# Mutating an antibody Fv against a heavy metal-associated domain

The starting design is a 225-residue antibody Fv that finds no well-defined seat on its target, a heavy metal-associated domain-containing protein from Methanogenium. All structures and effects on binding described here are computed predictions, not laboratory measurements.

Target sequence: MPDGNNPKIHLPIKGMVCEGCVESVKKALESVEGVERAEVSLENNEAVVTYDPVHATKNTLRKAVQSAGYEVVD

Starting design: VH: EVQLVESGGGLVQPGGSLRLSCAASGYTFSKSVIHWVRQAPGKGLEWIGGININDGSTIFSPKFKGRFTISADTSKNTAYLQMNSLRAEDTAVYYCARLSNKKGFDYWGQGTLVTVSS VL: DIQMTQSPSSLSASVGDRVTITCRASSSISDYFLHWYQQKPGKAPKLLIYSASSLQSGVPSRFSGSRSGTDFTLTISSLQPEDFATYYCQQSLSDWTFGQGTKVEIK

In silico complex, binder last:
């Protein structure tokens, strides 16, 4: 699998009102197998996730965000 | 230049209600998070709660949940703190502040005084 | 819940003195979540240092922040007349907890 060519996905997120919110989402996403990195933006209400699609899907990423207590907006 | 201006403070009787306003200018209000912090006379800073202006989500200190609500009107670039069932211990200067990621509260208003007295 | 215990609660110092204020977190937090504010009487707090050690724009270089374990330190290397104020630390990880403040007074 080409690690340096992993795709990025933008996940719009509702409910981030604090700096701890940003860190919780980041940690949850980066704990998913296949996630290379997660960049969470408070001002843009989103996470940009670089991931290996063999190991992770949009749905697994959404579930990680939900487990952290936040909602991915479709 | 970023500015936050609180208004709506004043004298109110115990059990009363009051709505404070936080008017914002100098930046894109809809892409911001505003928090309310109060300071009783001679005391330290106490966090109340906040709102993400973009999506309307709120968070509250458990101490204030149920008595205070936070809202915003993006057409007026203004956030609001609605305070109900006021008590003498709610007497304080109320500040609004903008949350900036990795910087905490980078801009504050000058505060508005609320006095709860019979 | 992360409590911030600030010490001392007040101190007296002379212009030119080196001043050190400590803020202890009840559990480990990242530098990212620790901020320092300066508040003068009758004025709003003003962001001084963010993310433990980064100076906010316009803050003089005599101010610095550092950390050792769960102890965060604000240092003023040479106190100036305009530095007599109350200083607050704040953690932003959860519940937005402020320290109780340290008042720096003229000796």
């Amino acid at each position: 699998m080409p690690d340096g060519n992993n795709p990025k996905i933008h996940l719009p997120i509702k409910g981030m009102v604090c700096e701890g919110c940003v860190e919780s989402v980041k940690k949850a996403l980066e704990s998913v197998e296949g996630v290379e990195r997660a960049e969470v933006s408070l001002e843009n209400n989103e996470a940009v996730v670089t991931y290996d699609p063999v190991h992770a899907t949009k749905n697994t990423l959404r579930k990680a965000v939900q487990s952290a207590g936040y909602e991915v907006v479709d | 230049e970023v500015q936050l201006v609180e208004s709506g403070g004043g004298l109110v009787q115990p059990g009363g209600s009051l709505r404070l306003s936080c008017a914002a200018s100098g930046y894109t209000f809809s892409k911001s998070v505003i928090h309310w912090v109060r300071q009783a006379p001679g005391k330290g800073l106490e966090w109340i709660g906040g709102i993400n202006i973009n999506d309307g989500s709120t968070i509250f200190s458990p101490k204030f949940k149920g008595r205070f609500t936070i809202s915003a009107d993006t057409s007026k670039n203004t956030a609001y703190l609605q305070m109900n069932s006021l008590r003498a211990e709610d007497t304080a200067v109320y500040y609004c502040a903008r949350l900036s990621n990795k910087k905490g509260f980078d801009y504050w208003g000058q505060g508005t005084l609320v006095t709860v007295s019979s | 819940d992360i409590q911030m215990t600030q010490s001392p609660s007040s101190l007296s110092a002379s212009v030119g003195d080196r001043v050190t204020i400590t803020c202890r977190a009840s559990s480990s937090i990242s530098d990212y979540f620790l901020h320092w504010y300066q508040q003068k009487p009758g004025k709003a707090p003003k962001l001084l240092i963010y993310s433990a050690s980064s100076l906010q724009s316009g803050v003089p270089s005599r101010f610095s922040g550092s950390r050792s374990g769960t102890d965060f330190t604000l240092t003023i290397s040479s106190l100036q007349p305009e530095d007599f104020a109350t200083y607050y630390c704040q953690q932003s990880l959860s519940d937005w907890t402020f320290g109780q403040g340290t008042k720096v007074e003229i000796k």

The prefixes H: and L: mark the binder's heavy and light chains, and residues without a prefix belong to the target. Numbering runs sequentially along each chain rather than following an antibody scheme.

## H:p.Asn52His

The modelled interface is more stable after this CDR-H2 mutation, and the variant becomes the baseline, the best design so far. The histidine hydrogen-bonds to the backbone of target Leu42 and to Asn45, against which it also rests. A polar ring plausibly suits a site offering both bonding and packing, though the uncertain starting pose leaves no asparagine contacts to compare.

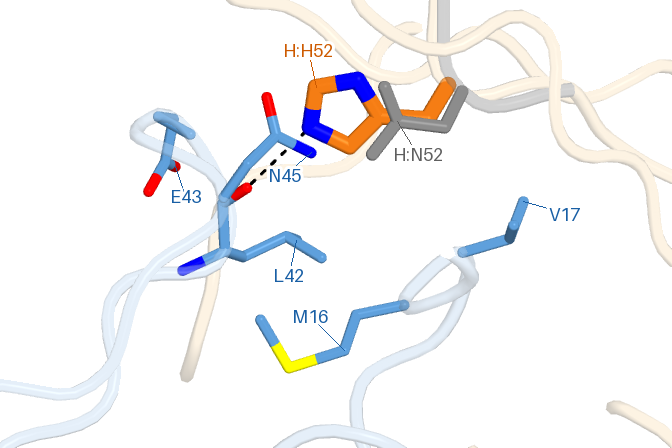
H:p.Asn52His, with the old side chain gray, the new one orange, and target Met16, Val17, Leu42, Glu43 and Asn45 blue. Here and below, any dashes link polar atoms that lie close in one sampled model; only those that persist from model to model count as bonds in the text.

## H:p.Leu99Phe

This CDR-H3 mutation is predicted to make the binder far less sticky, so the leucine stays. It nestles against target Cys18, Glu19 and Leu42, whereas with phenylalanine the Fv can no longer be placed reliably. The rigid ring is probably too large for the space.

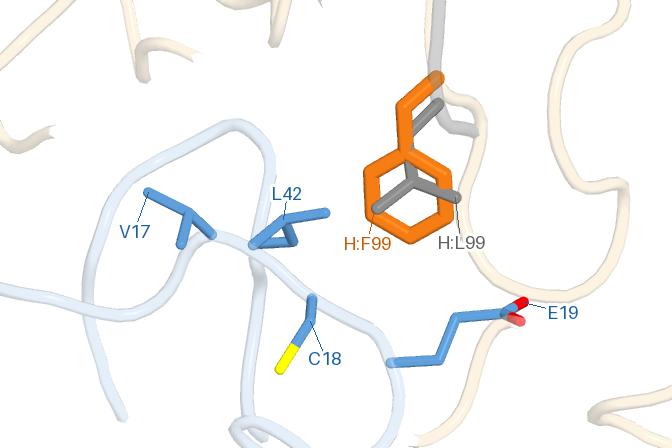
H:p.Leu99Phe beside target Val17, Cys18, Glu19 and Leu42.

## H:p.Ile59Met

This CDR-H2 variant shows essentially unchanged predicted binding and is not carried forward. Both side chains lie against target Val17 and Cys18, suggesting that either hydrophobic shape covers the patch adequately.

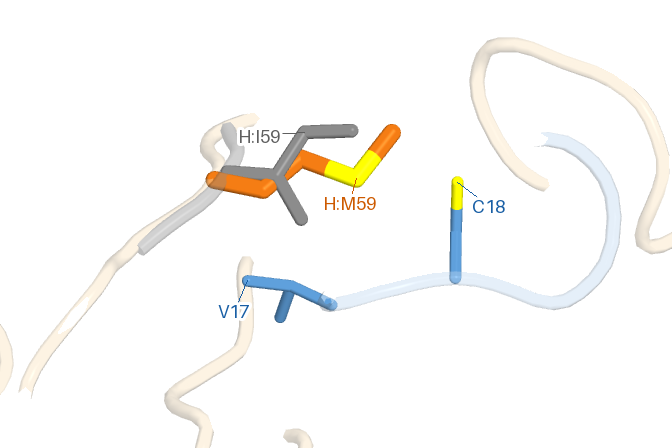
H:p.Ile59Met with target Val17 and Cys18.

## H:p.Gly50Val

With valine at this CDR-H2 position, the computed interaction is far weaker than that of the baseline, which stands. Glycine only grazes target Val17, yet replacing it leaves no dependable pose. A branched side chain may crowd the interface or disturb the binder's own loop.

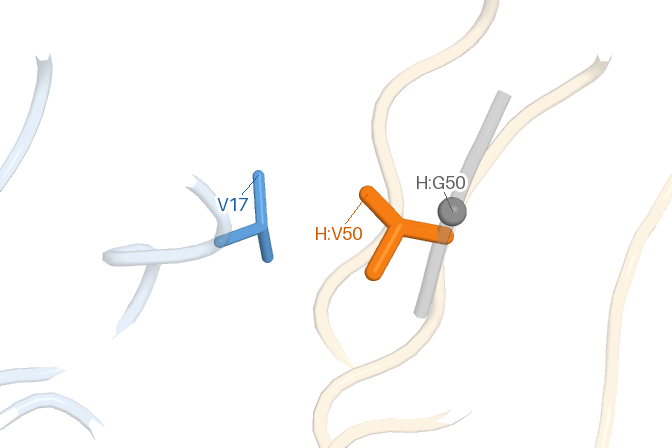
H:p.Gly50Val near target Val17.

## L:p.Phe33Leu

The predicted interface gains stability with this CDR-L1 mutation, which joins the baseline. Phenylalanine lies across target Glu19, Gly20 and Glu23, while leucine here meets only Glu19. Touching more of the target is not necessarily better: the smaller residue may let neighbouring loops settle more favorably.

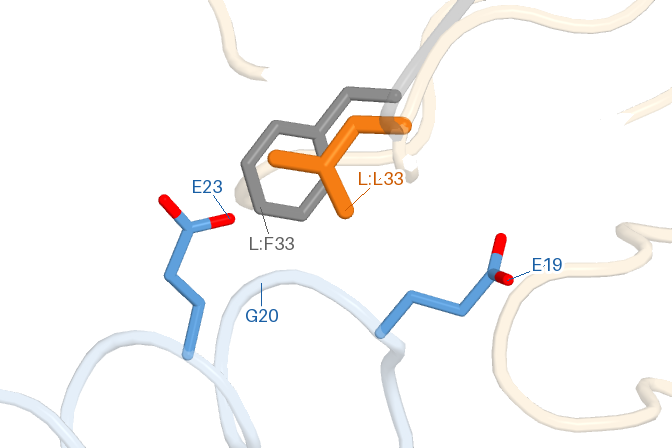
L:p.Phe33Leu with target Glu19, Gly20 and Glu23.

## L:p.Trp96Ile

Isoleucine at this CDR-L3 position renders the binder stickier in the prediction, and it is carried forward. Neither residue makes a consistent contact with the target, so direct contacts do not explain the gain. An indirect effect on loop packing is possible.

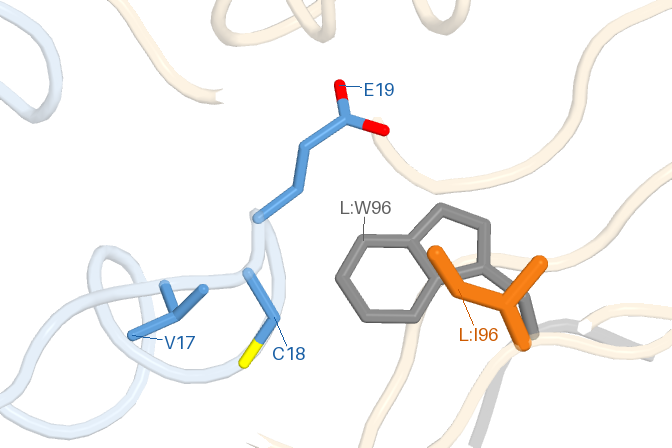
L:p.Trp96Ile shown with target Val17, Cys18 and Glu19.

## L:p.Leu33Phe

This reversion shows poorer predicted binding, and the baseline keeps leucine, which by now touches both target Glu19 and Gly20. Phenylalanine adds Glu23, but H:His52 stops packing against Leu42, and the backbone hydrogen bonds from H:Gly104 to Glu19 and from L:Ser92 to Gly20 disappear. This supports the idea that the ring compromises the fit elsewhere.

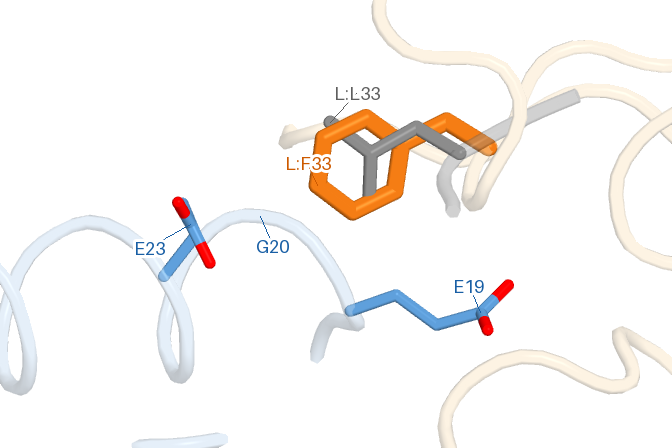
L:p.Leu33Phe beside target Glu19, Gly20 and Glu23.

## L:p.Ser92Gly

Carrying this CDR-L3 mutation, the binder is expected to hold the target about as well as the baseline, which is retained. Serine's hydrogen bond and packing with target Glu19 go, as does the contact of L:Leu33 with Gly20. The main-chain bond between L:Gly92 and Gly20 survives, so the serine side chain appears dispensable.

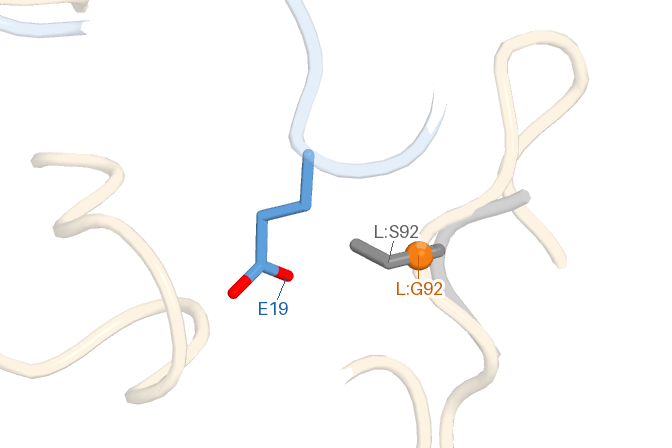
L:p.Ser92Gly next to target Glu19.

## H:p.Leu99Gly

The modelled interface is far less stable after this mutation, and the variant is dropped. Glycine gives up leucine's packing against target Cys18, Glu19 and Leu42. H:His35 also loses its hydrogen bond to the Val17 backbone, and L:Leu33 its contact with Gly20. Taken with the phenylalanine result, this suggests a space that must be filled without being overfilled.

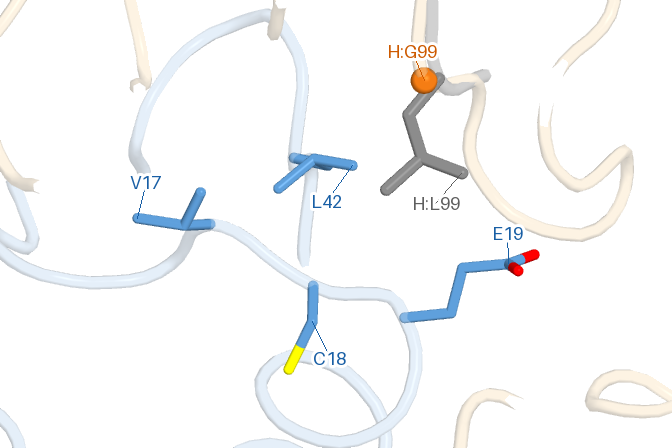
H:p.Leu99Gly with target Val17, Cys18, Glu19 and Leu42.

## L:p.Leu93Tyr

Tyrosine here is predicted to leave the binder about as sticky as before, and the baseline is unchanged. Either residue merely brushes target Cys18 and Gly20, consistent with a tolerant CDR-L3 position at the rim.

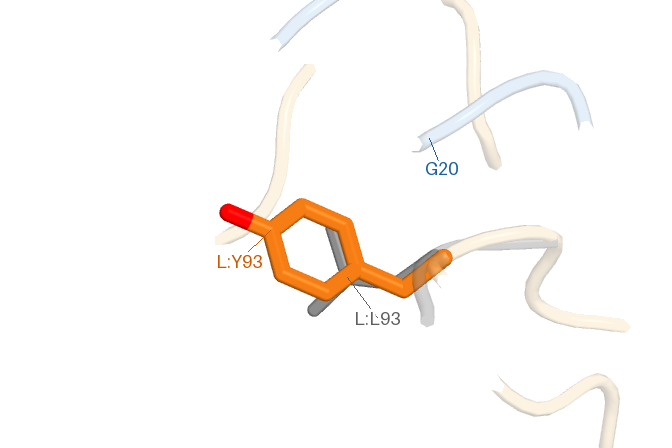
L:p.Leu93Tyr near target Gly20.

## H:p.Asn101Val

This CDR-H3 variant shows poorer computed binding and is set aside. Valine still rests against target Val22 and Leu42, but the hydrogen bond from this position's backbone to Glu43 is lost. H:Leu99 also parts from Leu42, and L:Leu33 from Gly20. Because the missing bond involves the main chain, the branched residue may be shifting the loop.

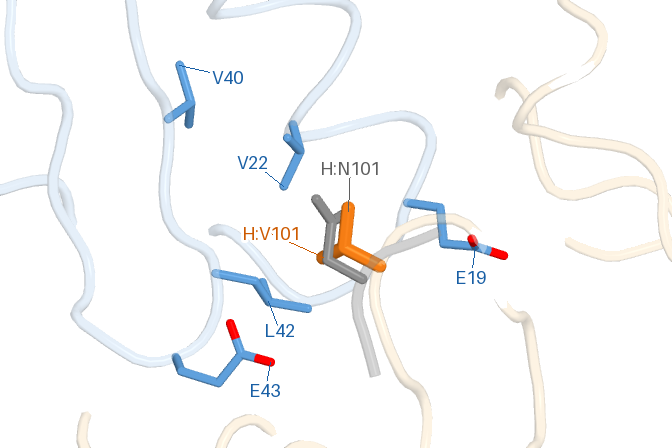
H:p.Asn101Val among target Glu19, Val22, Val40, Leu42 and Glu43.

## L:p.Tyr32Asp

With this CDR-L1 mutation, the predicted interaction roughly matches that of the baseline, so tyrosine remains. Both residues only skim target Glu19, which may be why a negative charge is tolerated. L:Leu33 loses its Gly20 contact at no evident cost.

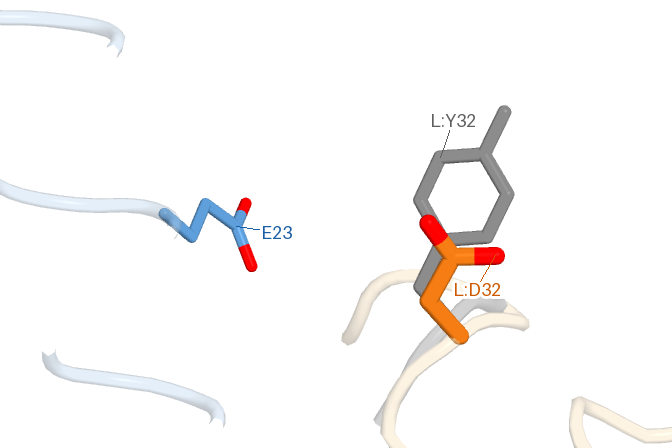
L:p.Tyr32Asp shown with target Glu23.

## H:p.Ser57Gly

The interface is predicted to be less stable after this CDR-H2 mutation, which is not kept. Serine sits against target Gly15 and hydrogen-bonds to its backbone, while glycine makes only glancing contact with Val17. Although L:Leu33 gains Glu23, packing is lost between H:His52 and Leu42 and between H:Asn54 and Asn45, along with the bond from the H:Asp55 backbone to Lys14. The serine plausibly anchors the whole loop.

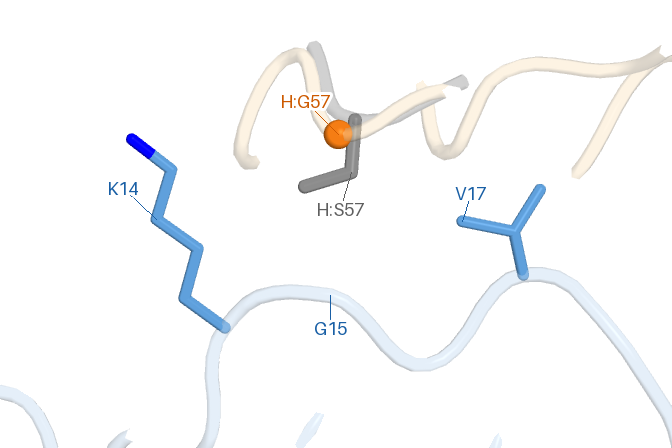
H:p.Ser57Gly beside target Lys14, Gly15 and Val17.

## H:p.Lys102Gly

Removing this CDR-H3 side chain makes the modelled binder scarcely more or less sticky, and the baseline holds. The hydrogen bond to target Glu19 comes from the backbone, so glycine keeps it, and the positive charge seems unnecessary. Elsewhere, L:Ser30 gains a hydrogen bond to Glu23 while L:Leu33 leaves Gly20.

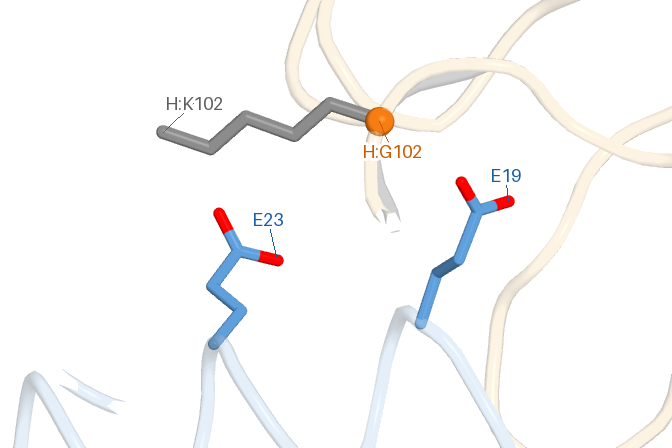
H:p.Lys102Gly with target Glu19 and Glu23.

## L:p.Ser92Asp

This variant shows much the same predicted binding and is not adopted. Aspartate keeps the main-chain bond with target Gly20, packs against Cys18 as well as Glu19, and hydrogen-bonds to the Glu19 backbone. It also brings a negative charge close to that glutamate, which may offset any gain. Since glycine does equally well, the side chain may simply matter little.

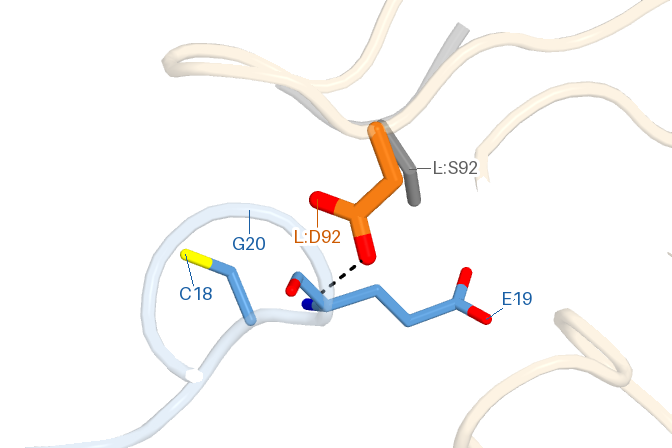
L:p.Ser92Asp next to target Cys18, Glu19 and Gly20.

## H:p.Asn52His + L:p.Phe33Leu + L:p.Trp96Ile

The best design overall carries these three mutations. It is predicted to bind far better than the start, with a confidently modelled interface.

Final design: VH: EVQLVESGGGLVQPGGSLRLSCAASGYTFSKSVIHWVRQAPGKGLEWIGGIHINDGSTIFSPKFKGRFTISADTSKNTAYLQMNSLRAEDTAVYYCARLSNKKGFDYWGQGTLVTVSS VL: DIQMTQSPSSLSASVGDRVTITCRASSSISDYLLHWYQQKPGKAPKLLIYSASSLQSGVPSRFSGSRSGTDFTLTISSLQPEDFATYYCQQSLSDITFGQGTKVEIK

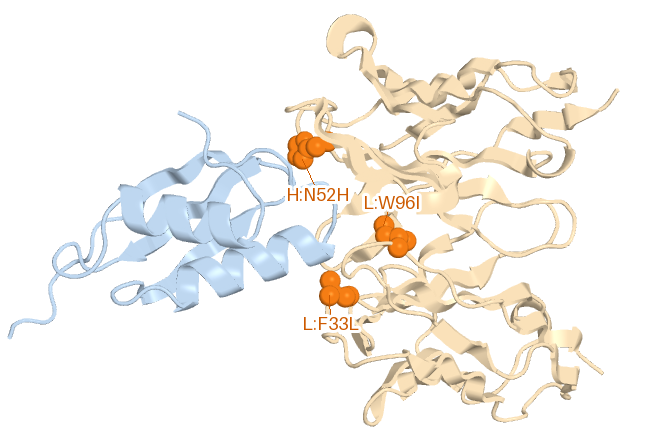
The final complex, with the target pale blue, the binder pale orange and the mutated side chains as orange spheres.

## What the target wants from a binder

The predictions favor a binder that grips two stretches of the target, Lys14 to Val22 and Leu42 to Asn45. Glu19 is the focus, hydrogen-bonded by the backbones of H:Lys102, H:Lys103 and H:Gly104 and by L:His35 and L:Ser92. Beside it, CDR-H3 does best with a medium aliphatic side chain at H:Leu99 and with the polar H:Asn101 rather than valine.

In CDR-H2, the models favor the polar ring of H:His52 against Leu42 and Asn45, the small hydroxyl-bearing H:Ser57 at Gly15, and the absence of a side chain at H:Gly50. H:Ile59 accepts another hydrophobic residue. In the light chain, the aliphatic L:Leu33 and L:Ile96 are preferred to the original aromatics, while L:Tyr32, L:Ser92 and L:Leu93, like H:Lys102, tolerate the substitutions tried.

For predicted affinity, the things to avoid are added bulk at H:Gly50, an aromatic ring at H:Leu99 or L:Leu33, and stripping the side chain from H:Leu99 or H:Ser57.